# Antibody variants against a bacterial OsmC family peroxiredoxin

The target, an OsmC family peroxiredoxin: MSVSAQIKWIDGFQFVGRVGDGPAIILDNPEGGSGPSPMQVVLMGIAGCSGMDVVSILKKKRSTFKGLKINITGDRKEDHPKGYTKIQMEFLVYGQGVKPSDVERAVELSVTKYCSAIGSIQAEVDYSYRILEE

The starting antibody Fv: VH: QITLKESGPTLVKPTQTLTLTCTFSGFSLTTKKIGVSWIRQPPGKALEWLALIYWDDEKYNNPSLKSRLTVTKDTSKNQVVLTMTNMDPVDTATYYCARADFLDHLDYWGQGTLVTVSS VL: DIQMTQSPSSLSTSVGDRVTITCRASQGIEWFVAWYQQKPGKAPKLLIYEASFLQSGVASRFSGSGSGTDFTFTISSLQPEDVATYFCQQTDDLPSTFGQGTKLEIK

Computed backbone of the complex, before any changes:
């Protein structure tokens, strides 16, 4: 099964990306400042893919969570290509009565088994979680 | 080696209460996120999910059977017990217990026990 | 309750043929589907979980696919020992529900 997208150069280092007729995303460099860098979008893709797994699993487990944030960082090589060598994700799960064992297992299953974005990269991926009321 | 086995009466009269025991080995309900489920299959018909009990004593019954079902566990004996009240001939089926993993897949099943409800 | 509609209800085919069985859920269930094989007089055996993952110890000729509402179970090359009834199950919401089964026979 194939997946496709388009990216269009606008000016400077600004690019506009779309899937079909869907909403656009903007990529840029720090000087242009109109959107995240391509390598930051890679991190958001990884966190988003894993986050969708965690949301689905927690809903199936009838979790009382109200929100999810994922902090993600990546270490890059010094030489080109400067790909990620190590990625760390911290899952912040918000809600009252959220079972730690459900969150722990959901995150583990996503990161080690289900997340297609993680399966598509070579970097070492590590993870942690916290449960927060607010 | 994970095994489960159902035990109890094979013949029950209408209106009586059925009690079935699932005895298992090779795992324990002290293991987090593991459960035991009860499923039945009338002769020649589809499987029907009845109940589920998790290691932490959370319990779920099929609402189509209303309050007829009670599921309990005895962790020290590696047993789960299903009680079903007011039996009727339509409840004649093979009754299975099965281990439910974290995502509720039934990865190991007992051999089943046929329970006939007849006068 | 989520209804699982399985088709066909029976199938007769030859050794070596490709077999395809489908299940349709009455609402979206993402990937929370399992497939079971049941031989006469025996308990069901889990073959496929999470729509597409092969259970440990299950032959590689068995596979599953799909997401959302439409799911497919495939035997790439039918073997004599594959004569059985096959069931899908949704595990997304309780009560968990099963398809009515597909009885597979050899011509």
């Amino acid at each position: 099964m194939s997946v496709s997208a388009q990216i269009k150069w606008i000016d400077g280092f600004q690019f506009v990306g779309r899937v079909g007729d869907g909403p656009a995303i903007i990529l840029d460099n720090p000087e242009g400042g109109s959107g995240p860098s391509p390598m930051q979008v890679v991190l958001m893709g990884i966190a988003g893919c894993s986050g969708m797994d965690v949301v689905s699993i927690l809903k199936k487990k009838r979790s009382t969570f109200k929100g999810l944030k994922i902090n993600i960082t990546g270490d890059r090589k010094e030489d080109h290509p400067k790909g990620y060598t190590k990625i760390q994700m911290e899952f912040l799960v918000y809600g009252q009565g959220v079972k730690p064992s459900d969150v722990e297992r959901a995150v583990e299953l996503s990161v080690t088994k289900y997340c297609s974005a993680i399966g598509s990269i070579q970097a070492e991926v590590d993870y942690s979680y916290r449960i927060l009321e607010e | 080696q994970i095994t489960l086995k159902e035990s109890g009466p094979t013949l029950v009269k209408p209106t009586q209460t059925l009690t079935l025991t699932c005895t298992f080995s090779g795992f324990s309900l002290t293991t987090k996120k593991i459960g035991v489920s009860w499923i039945r299959q009338p002769p020649g018909k589809a499987l029907e999910w009845l109940a589920l009990i998790y290691w932490d004593d959370e319990k779920y019954n099929n609402p189509s059977l209303k309050s007829r079902l009670t599921v309990t566990k005895d962790t020290s004996k590696n047993q789960v017990v299903l009680t079903m009240t007011n039996m009727d001939p339509v409840d004649t089926a093979t009754y299975y217990c099965a281990r439910a993993d974290f995502l509720d897949h039934l990865d190991y099943w007992g051999q089943g026990t046929l329970v006939t409800v007849s006068s | 309750d989520i209804q699982m509609t399985q088709s066909p209800s029976s199938l007769s085919t030859s050794v070596g043929d490709r077999v395809t069985i489908t299940c349709r859920a009455s609402q979206g269930i993402e990937w929370f589907v399992a497939w079971y094989q049941q031989k006469p007089g025996k308990a069901p055996k889990l073959l496929i979980y999470e729509a597409s993952f092969l259970q440990s110890g299950v032959a590689s000729r068995f596979s599953g696919s799909g997401s959302g509402t439409d799911f497919t179970f495939t035997i790439s090359s039918l073997q004599p020992e594959d004569v059985a009834t096959y069931f899908c199950q949704q595990t997304d919401d309780l009560p968990s529900t099963f398809g009515q089964g597909t009885k597979l026979e050899i011509k």

The target site was mostly helical and rich in basic residues. One stretch ran from Asp53 to Arg62 and included Lys59, Lys60 and Lys61. The other ran from Lys99 to Tyr114 and included Arg105, Leu109 and Lys113.

All structures and binding effects here were computed, and none was measured. Numbering is sequential along each chain, and each step was compared with the parent sequence, the best design up to that point.

## Step 1: Heavy-chain Asp104Lys

Heavy-chain Asp104Lys reversed the charge of a CDR-H3 residue that formed a salt bridge with target Lys60. With this edit, the predicted verdict for binding was impairment. The variant could not be placed reliably, but it had probably traded attraction to the lysine for repulsion. The edit was dropped.

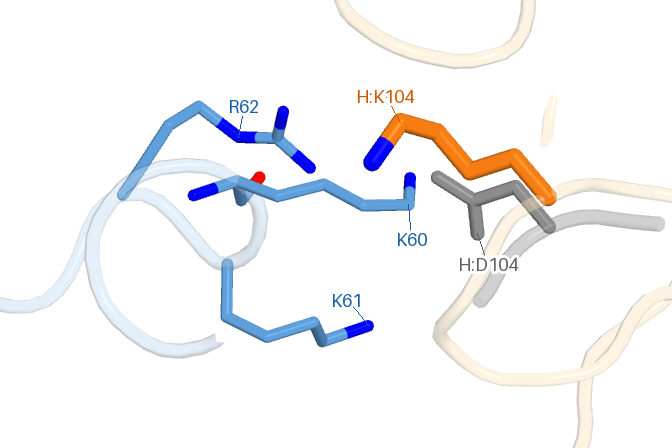
Heavy-chain Asp104Lys overlaid on the parent pose, with the old side chain gray, the new one orange, and target Lys60, Lys61 and Arg62 blue. Only one of the repeated predictions is pictured each time, with dashes for its possible hydrogen bonds; the text follows the consensus of the predictions, so the two can differ.

## Step 2: Heavy-chain Asp104Trp, light-chain Tyr49Asp

Heavy-chain Asp104Trp replaced the same partner of target Lys60, while light-chain Tyr49Asp replaced a framework residue that lay against target Lys113 and hydrogen-bonded to it. The pair compromised predicted affinity and was discarded. No dependable structure emerged, and either loss could have been responsible.

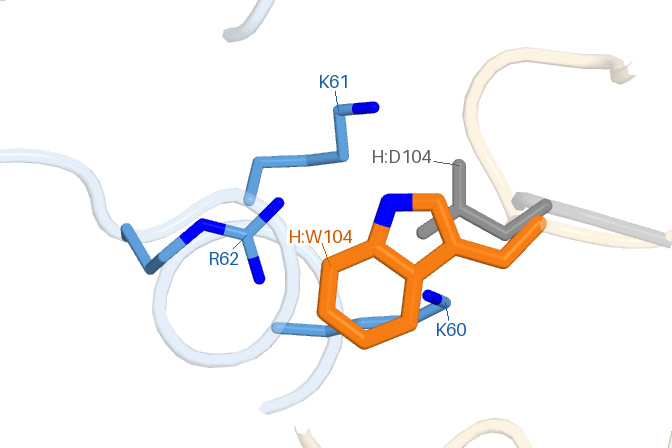
Heavy-chain Asp104Trp overlaid on the parent pose, with target Lys60, Lys61 and Arg62.

## Step 3: Heavy-chain Glu58Asp, light-chain Asp92Trp

Heavy-chain Glu58Asp shortened a CDR-H2 acid paired with target Lys99, and light-chain Asp92Trp enlarged a CDR-L3 residue that only grazed target Lys60. The computed verdict was improved binding, and both edits entered the parent sequence.

The shorter acid kept its salt bridge, and the tryptophan settled against target Lys60, plausibly covering the lysine's hydrocarbon stem. Elsewhere, light-chain Glu50 gained a hydrogen bond to target Tyr114, and heavy-chain Lys33 left target Ser101. This step alone could not apportion the credit.

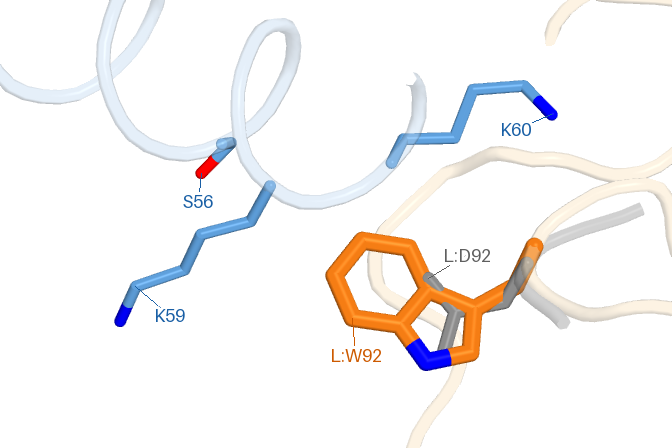
Light-chain Asp92Trp with target Ser56, Lys59 and Lys60.

## Step 4: Heavy-chain Asp56Glu

Heavy-chain Asp56Glu lengthened the other CDR-H2 acid paired with target Lys99. In the modelled complex, the variant bound about as favorably as the parent sequence, which was retained. The glutamate found no lasting partner, while heavy-chain Lys33 regained target Ser101. This salt bridge therefore seemed dispensable.

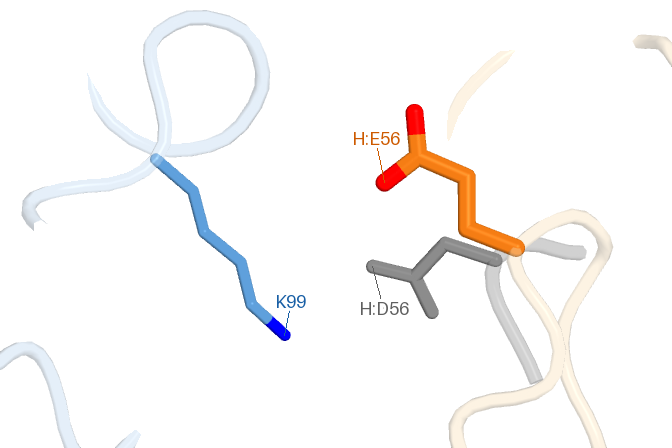
Heavy-chain Asp56Glu with target Lys99.

## Step 5: Heavy-chain Asp104Phe, light-chain Phe53His

Heavy-chain Asp104Phe removed an acid that now bridged target Lys60 and Lys61. Light-chain Phe53His changed a CDR-L2 ring resting on target Lys113 and Tyr114. With both introduced, the predicted result was severely impaired binding, and neither was kept. The binding geometry was uncertain. Losing the acid beside two lysines was a likely cause, though the more polar histidine may have contributed.

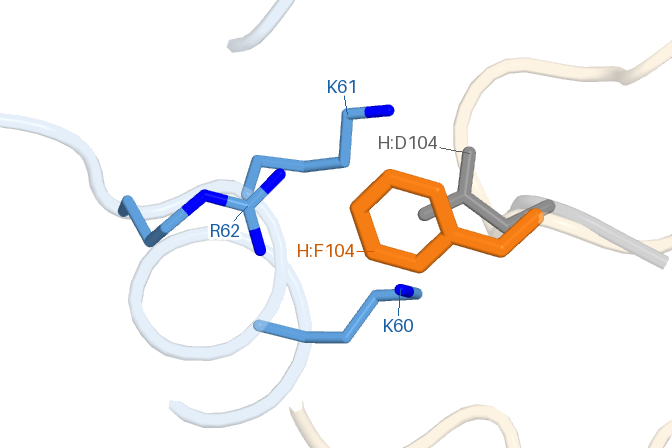
Heavy-chain Asp104Phe overlaid on the parent pose, with target Lys60, Lys61 and Arg62.

## Step 6: Heavy-chain Asp56Tyr

Heavy-chain Asp56Tyr put an aromatic ring in place of an acid paired with target Lys99. The edit sharply compromised predicted affinity and was rejected. There was no trustworthy structure to inspect. Since glutamate had lost the salt bridge at little cost, the ring's bulk was the likelier problem.

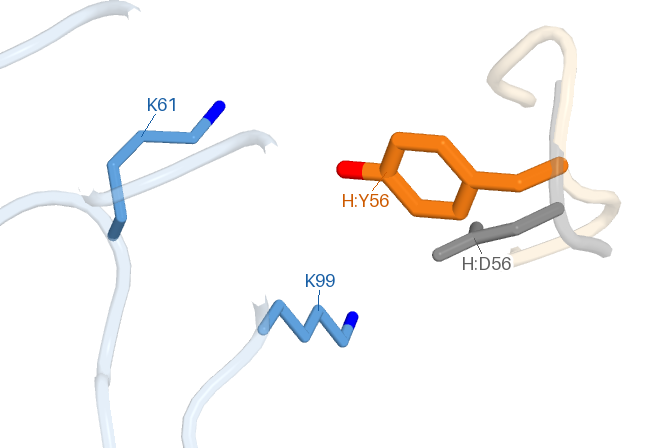
Heavy-chain Asp56Tyr with target Lys61 and Lys99.

## Step 7: Heavy-chain Phe102Trp, light-chain Trp31Lys

Heavy-chain Phe102Trp enlarged a CDR-H3 ring nestled among target Ile57, Lys61, Asp102, Arg105 and Leu109. Light-chain Trp31Lys replaced a CDR-L1 ring lying on target Ser56. The modelled verdict was reduced binding, so the parent sequence stood.

The new tryptophan kept the phenylalanine's contacts, but the lysine only brushed target Tyr114. Although light-chain Trp92 reached target Lys59, heavy-chain Leu103 lost target Leu109 and Tyr114, and heavy-chain Asp104 sat less snugly against target Lys60. Either edit might have unsettled CDR-H3.

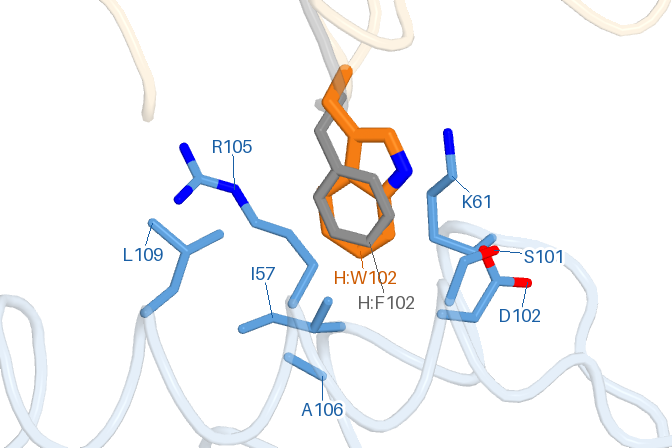
Heavy-chain Phe102Trp with target Ile57, Lys61, Asp102, Arg105 and Leu109.

## Step 8: Light-chain Phe32Tyr and Glu50Met

Light-chain Phe32Tyr added a hydroxyl to a CDR-L1 ring touching target Ile57 and Lys60. Light-chain Glu50Met replaced a CDR-L2 acid that leaned on target Tyr114 and hydrogen-bonded to it. In the computed complex, this variant bound more favorably and became the parent sequence.

The tyrosine stayed against target Lys60 and hydrogen-bonded to the backbone and side chain of target Ser56. The methionine kept contact with target Tyr114 without the hydrogen bond. The gain may have come from the anchored hydroxyl, from no longer shielding a charge from water, or both.

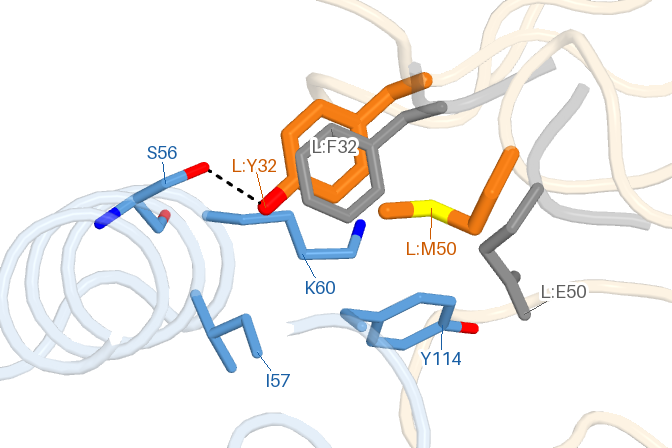
Light-chain Phe32Tyr and Glu50Met with target Ser56, Ile57, Lys60 and Tyr114.

## Step 9: Heavy-chain Leu103Ile

Heavy-chain Leu103Ile moved the branch point of a CDR-H3 side chain touching target Ile57, Leu109 and Tyr114. Once it was introduced, the prediction was impaired binding, and the edit was dropped. Of those contacts, isoleucine kept only target Tyr114, suggesting that this hydrophobic patch was sensitive to shape.

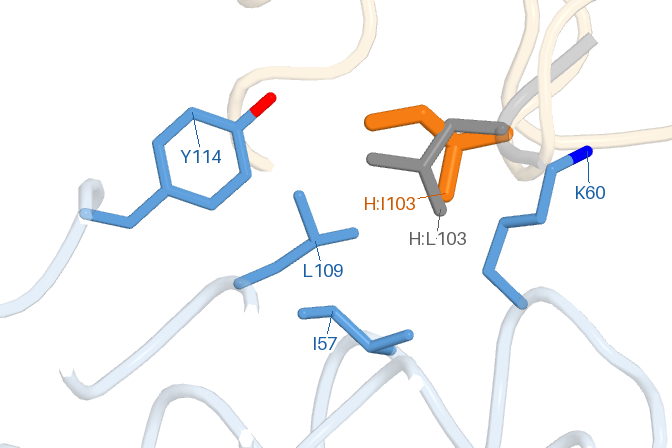
Heavy-chain Leu103Ile with target Ile57, Lys60, Leu109 and Tyr114.

## Step 10: Heavy-chain Phe102Arg, light-chain Trp92Thr

Heavy-chain Phe102Arg replaced the ring seated among target Lys61, Arg105 and their neighbors, and light-chain Trp92Thr replaced the ring on target Lys60. Together they greatly compromised predicted affinity and were discarded. The complex could not be modelled with confidence. Two aromatic surfaces were gone and a positive charge had been added near basic residues, any of which could have hurt.

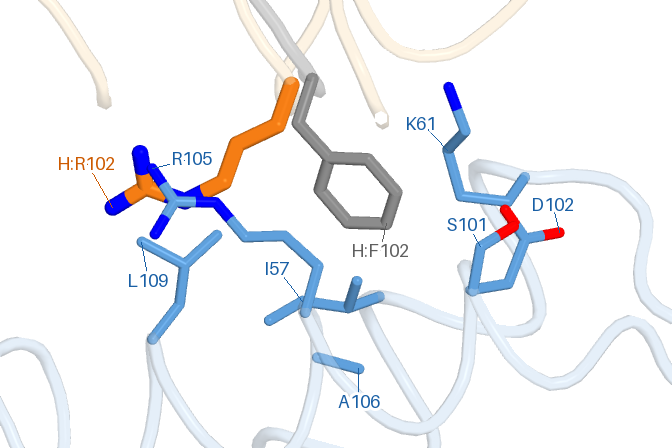
Heavy-chain Phe102Arg overlaid on the parent pose, with target Ile57, Lys61, Asp102, Arg105 and Leu109.

## Step 11: Light-chain Trp31Phe and Met50Glu

Light-chain Trp31Phe shrank the ring on target Ser56, and light-chain Met50Glu restored the acid where methionine touched target Tyr114. The predicted verdict was greatly reduced binding, and neither was kept.

The phenylalanine hardly reached target Ser56, and heavy-chain Leu103 lost target Ile57. The glutamate recovered its hydrogen bond to target Tyr114, which apparently did not compensate. These modest changes did not fully explain so large a drop.

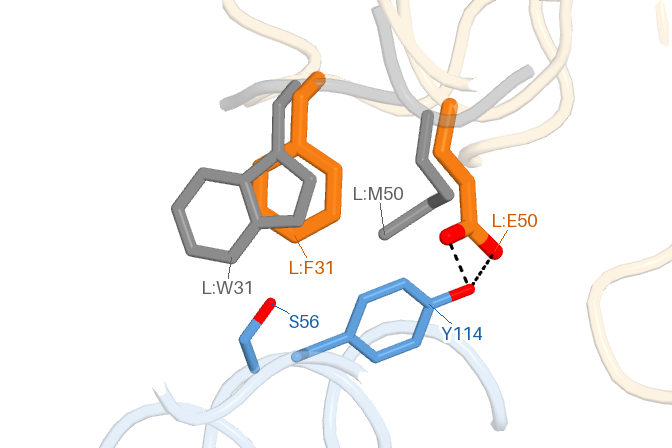
Light-chain Met50Glu and Trp31Phe with target Ser56 and Tyr114.

## Step 12: Light-chain Trp92Asp

Light-chain Trp92Asp returned the residue covering target Lys60 to its starting identity. In the model, the variant bound less favorably than the parent sequence and was set aside. The aspartate scarcely met that lysine, and heavy-chain Asp104 also lost its close fit against it. This single edit supported a role for the tryptophan in step 3, probably through its broad surface.

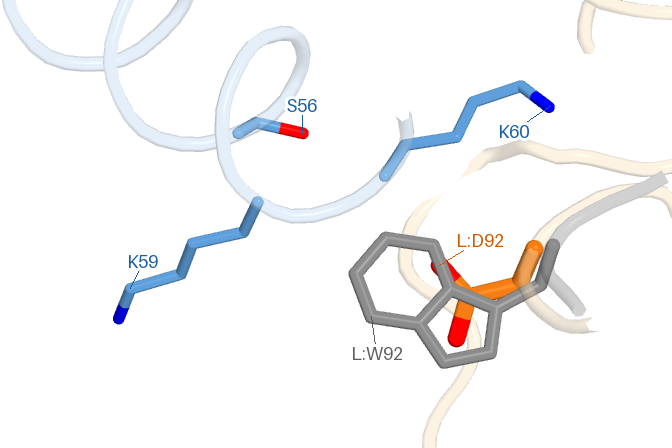
Light-chain Trp92Asp with target Ser56, Lys59 and Lys60.

## Step 13: Heavy-chain Leu103Tyr, light-chain Tyr32Met

Heavy-chain Leu103Tyr enlarged the residue touching target Ile57, Leu109 and Tyr114. Light-chain Tyr32Met removed the ring on target Lys60 and the hydroxyl bonded to target Ser56. With both in place, the predicted verdict was severe impairment, and the parent sequence stayed. No convincing arrangement was found, so crowding and lost hydrogen bonds remained only possible causes.

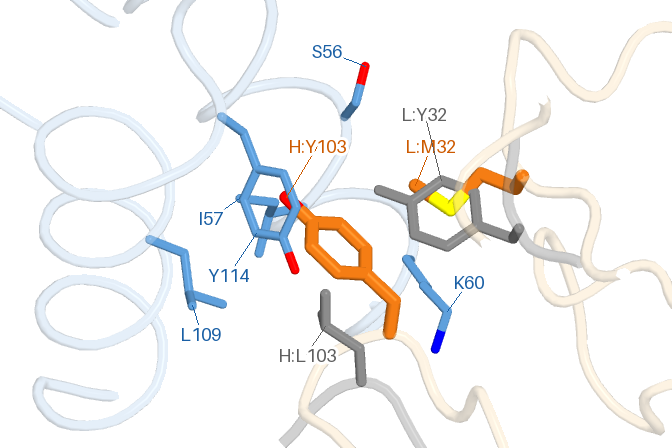
Heavy-chain Leu103Tyr and light-chain Tyr32Met with target Ser56, Ile57, Lys60, Leu109 and Tyr114.

## Step 14: Heavy-chain Tyr60Asp

Heavy-chain Tyr60Asp changed a CDR-H2 residue in marginal contact with target Arg62. The edit left predicted affinity about the same and was not carried forward. The aspartate did form a salt bridge with the arginine, but competition from water may have left little net benefit.

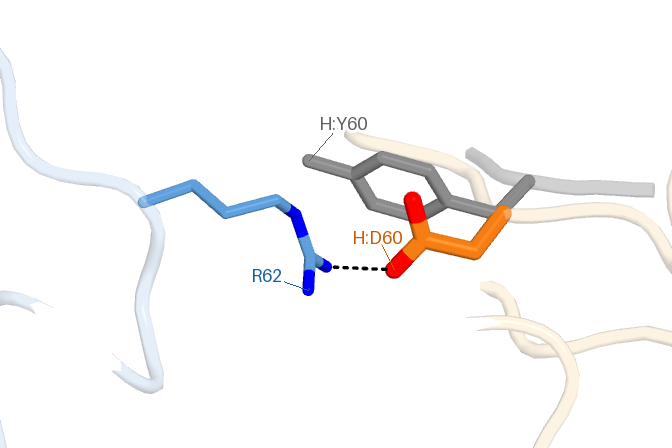
Heavy-chain Tyr60Asp with target Arg62.

## Step 15: Heavy-chain Lys33Tyr

Heavy-chain Lys33Tyr replaced a CDR-H1 lysine that paired with target Glu108 but also lay against the like-charged target Arg105. The computed verdict was improved binding, and the edit was kept.

The tyrosine rested on target Ser101 and Arg105 and hydrogen-bonded to target Glu104. Elsewhere, light-chain Trp92 gained target Lys59, and heavy-chain Phe102 lost target Ile57. Relief of repulsion and the new contacts probably outweighed the lost salt bridge.

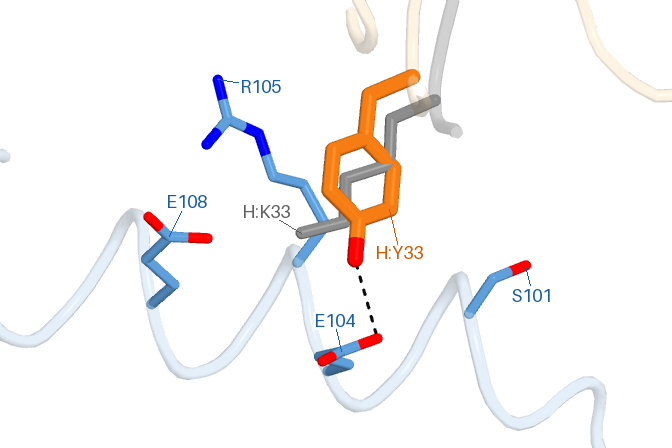
Heavy-chain Lys33Tyr with target Ser101, Glu104, Arg105 and Glu108.

## The final design and what the target favored

The best design came from step 15: VH: QITLKESGPTLVKPTQTLTLTCTFSGFSLTTKYIGVSWIRQPPGKALEWLALIYWDDDKYNNPSLKSRLTVTKDTSKNQVVLTMTNMDPVDTATYYCARADFLDHLDYWGQGTLVTVSS VL: DIQMTQSPSSLSTSVGDRVTITCRASQGIEWYVAWYQQKPGKAPKLLIYMASFLQSGVASRFSGSGSGTDFTFTISSLQPEDVATYFCQQTWDLPSTFGQGTKLEIK

It carried heavy-chain Lys33Tyr and Glu58Asp with light-chain Phe32Tyr, Glu50Met and Asp92Trp. Its predicted binding was far better than that of the starting design, and its interface was modelled with moderate confidence.

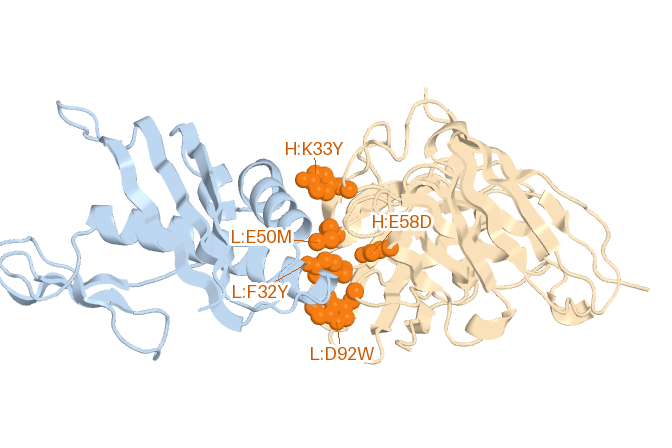
The final complex, with the target pale blue, the binder pale orange, and side chains that differ from the start as orange spheres.

The predictions favored a CDR-H3 core of heavy-chain Phe102, Leu103 and Asp104, which placed well-fitted hydrophobic side chains on target Leu109 and Tyr114 and an acid at target Lys60. They also favored aromatic rings against the target's basic side chains: light-chain Trp92 at target Lys60 and heavy-chain Tyr33 at target Arg105. Light-chain Tyr32 and Met50 were favored as a pair. Light-chain Trp31, Tyr49 and Phe53 seemed worth keeping, though none was tested alone.

Salt bridges from heavy-chain positions 56 and 60 appeared to matter little. The predictions argued against a positive charge at heavy-chain position 104, a bulky ring at heavy-chain 56, a reshaped side chain at heavy-chain 103, and a small acid at light-chain 92.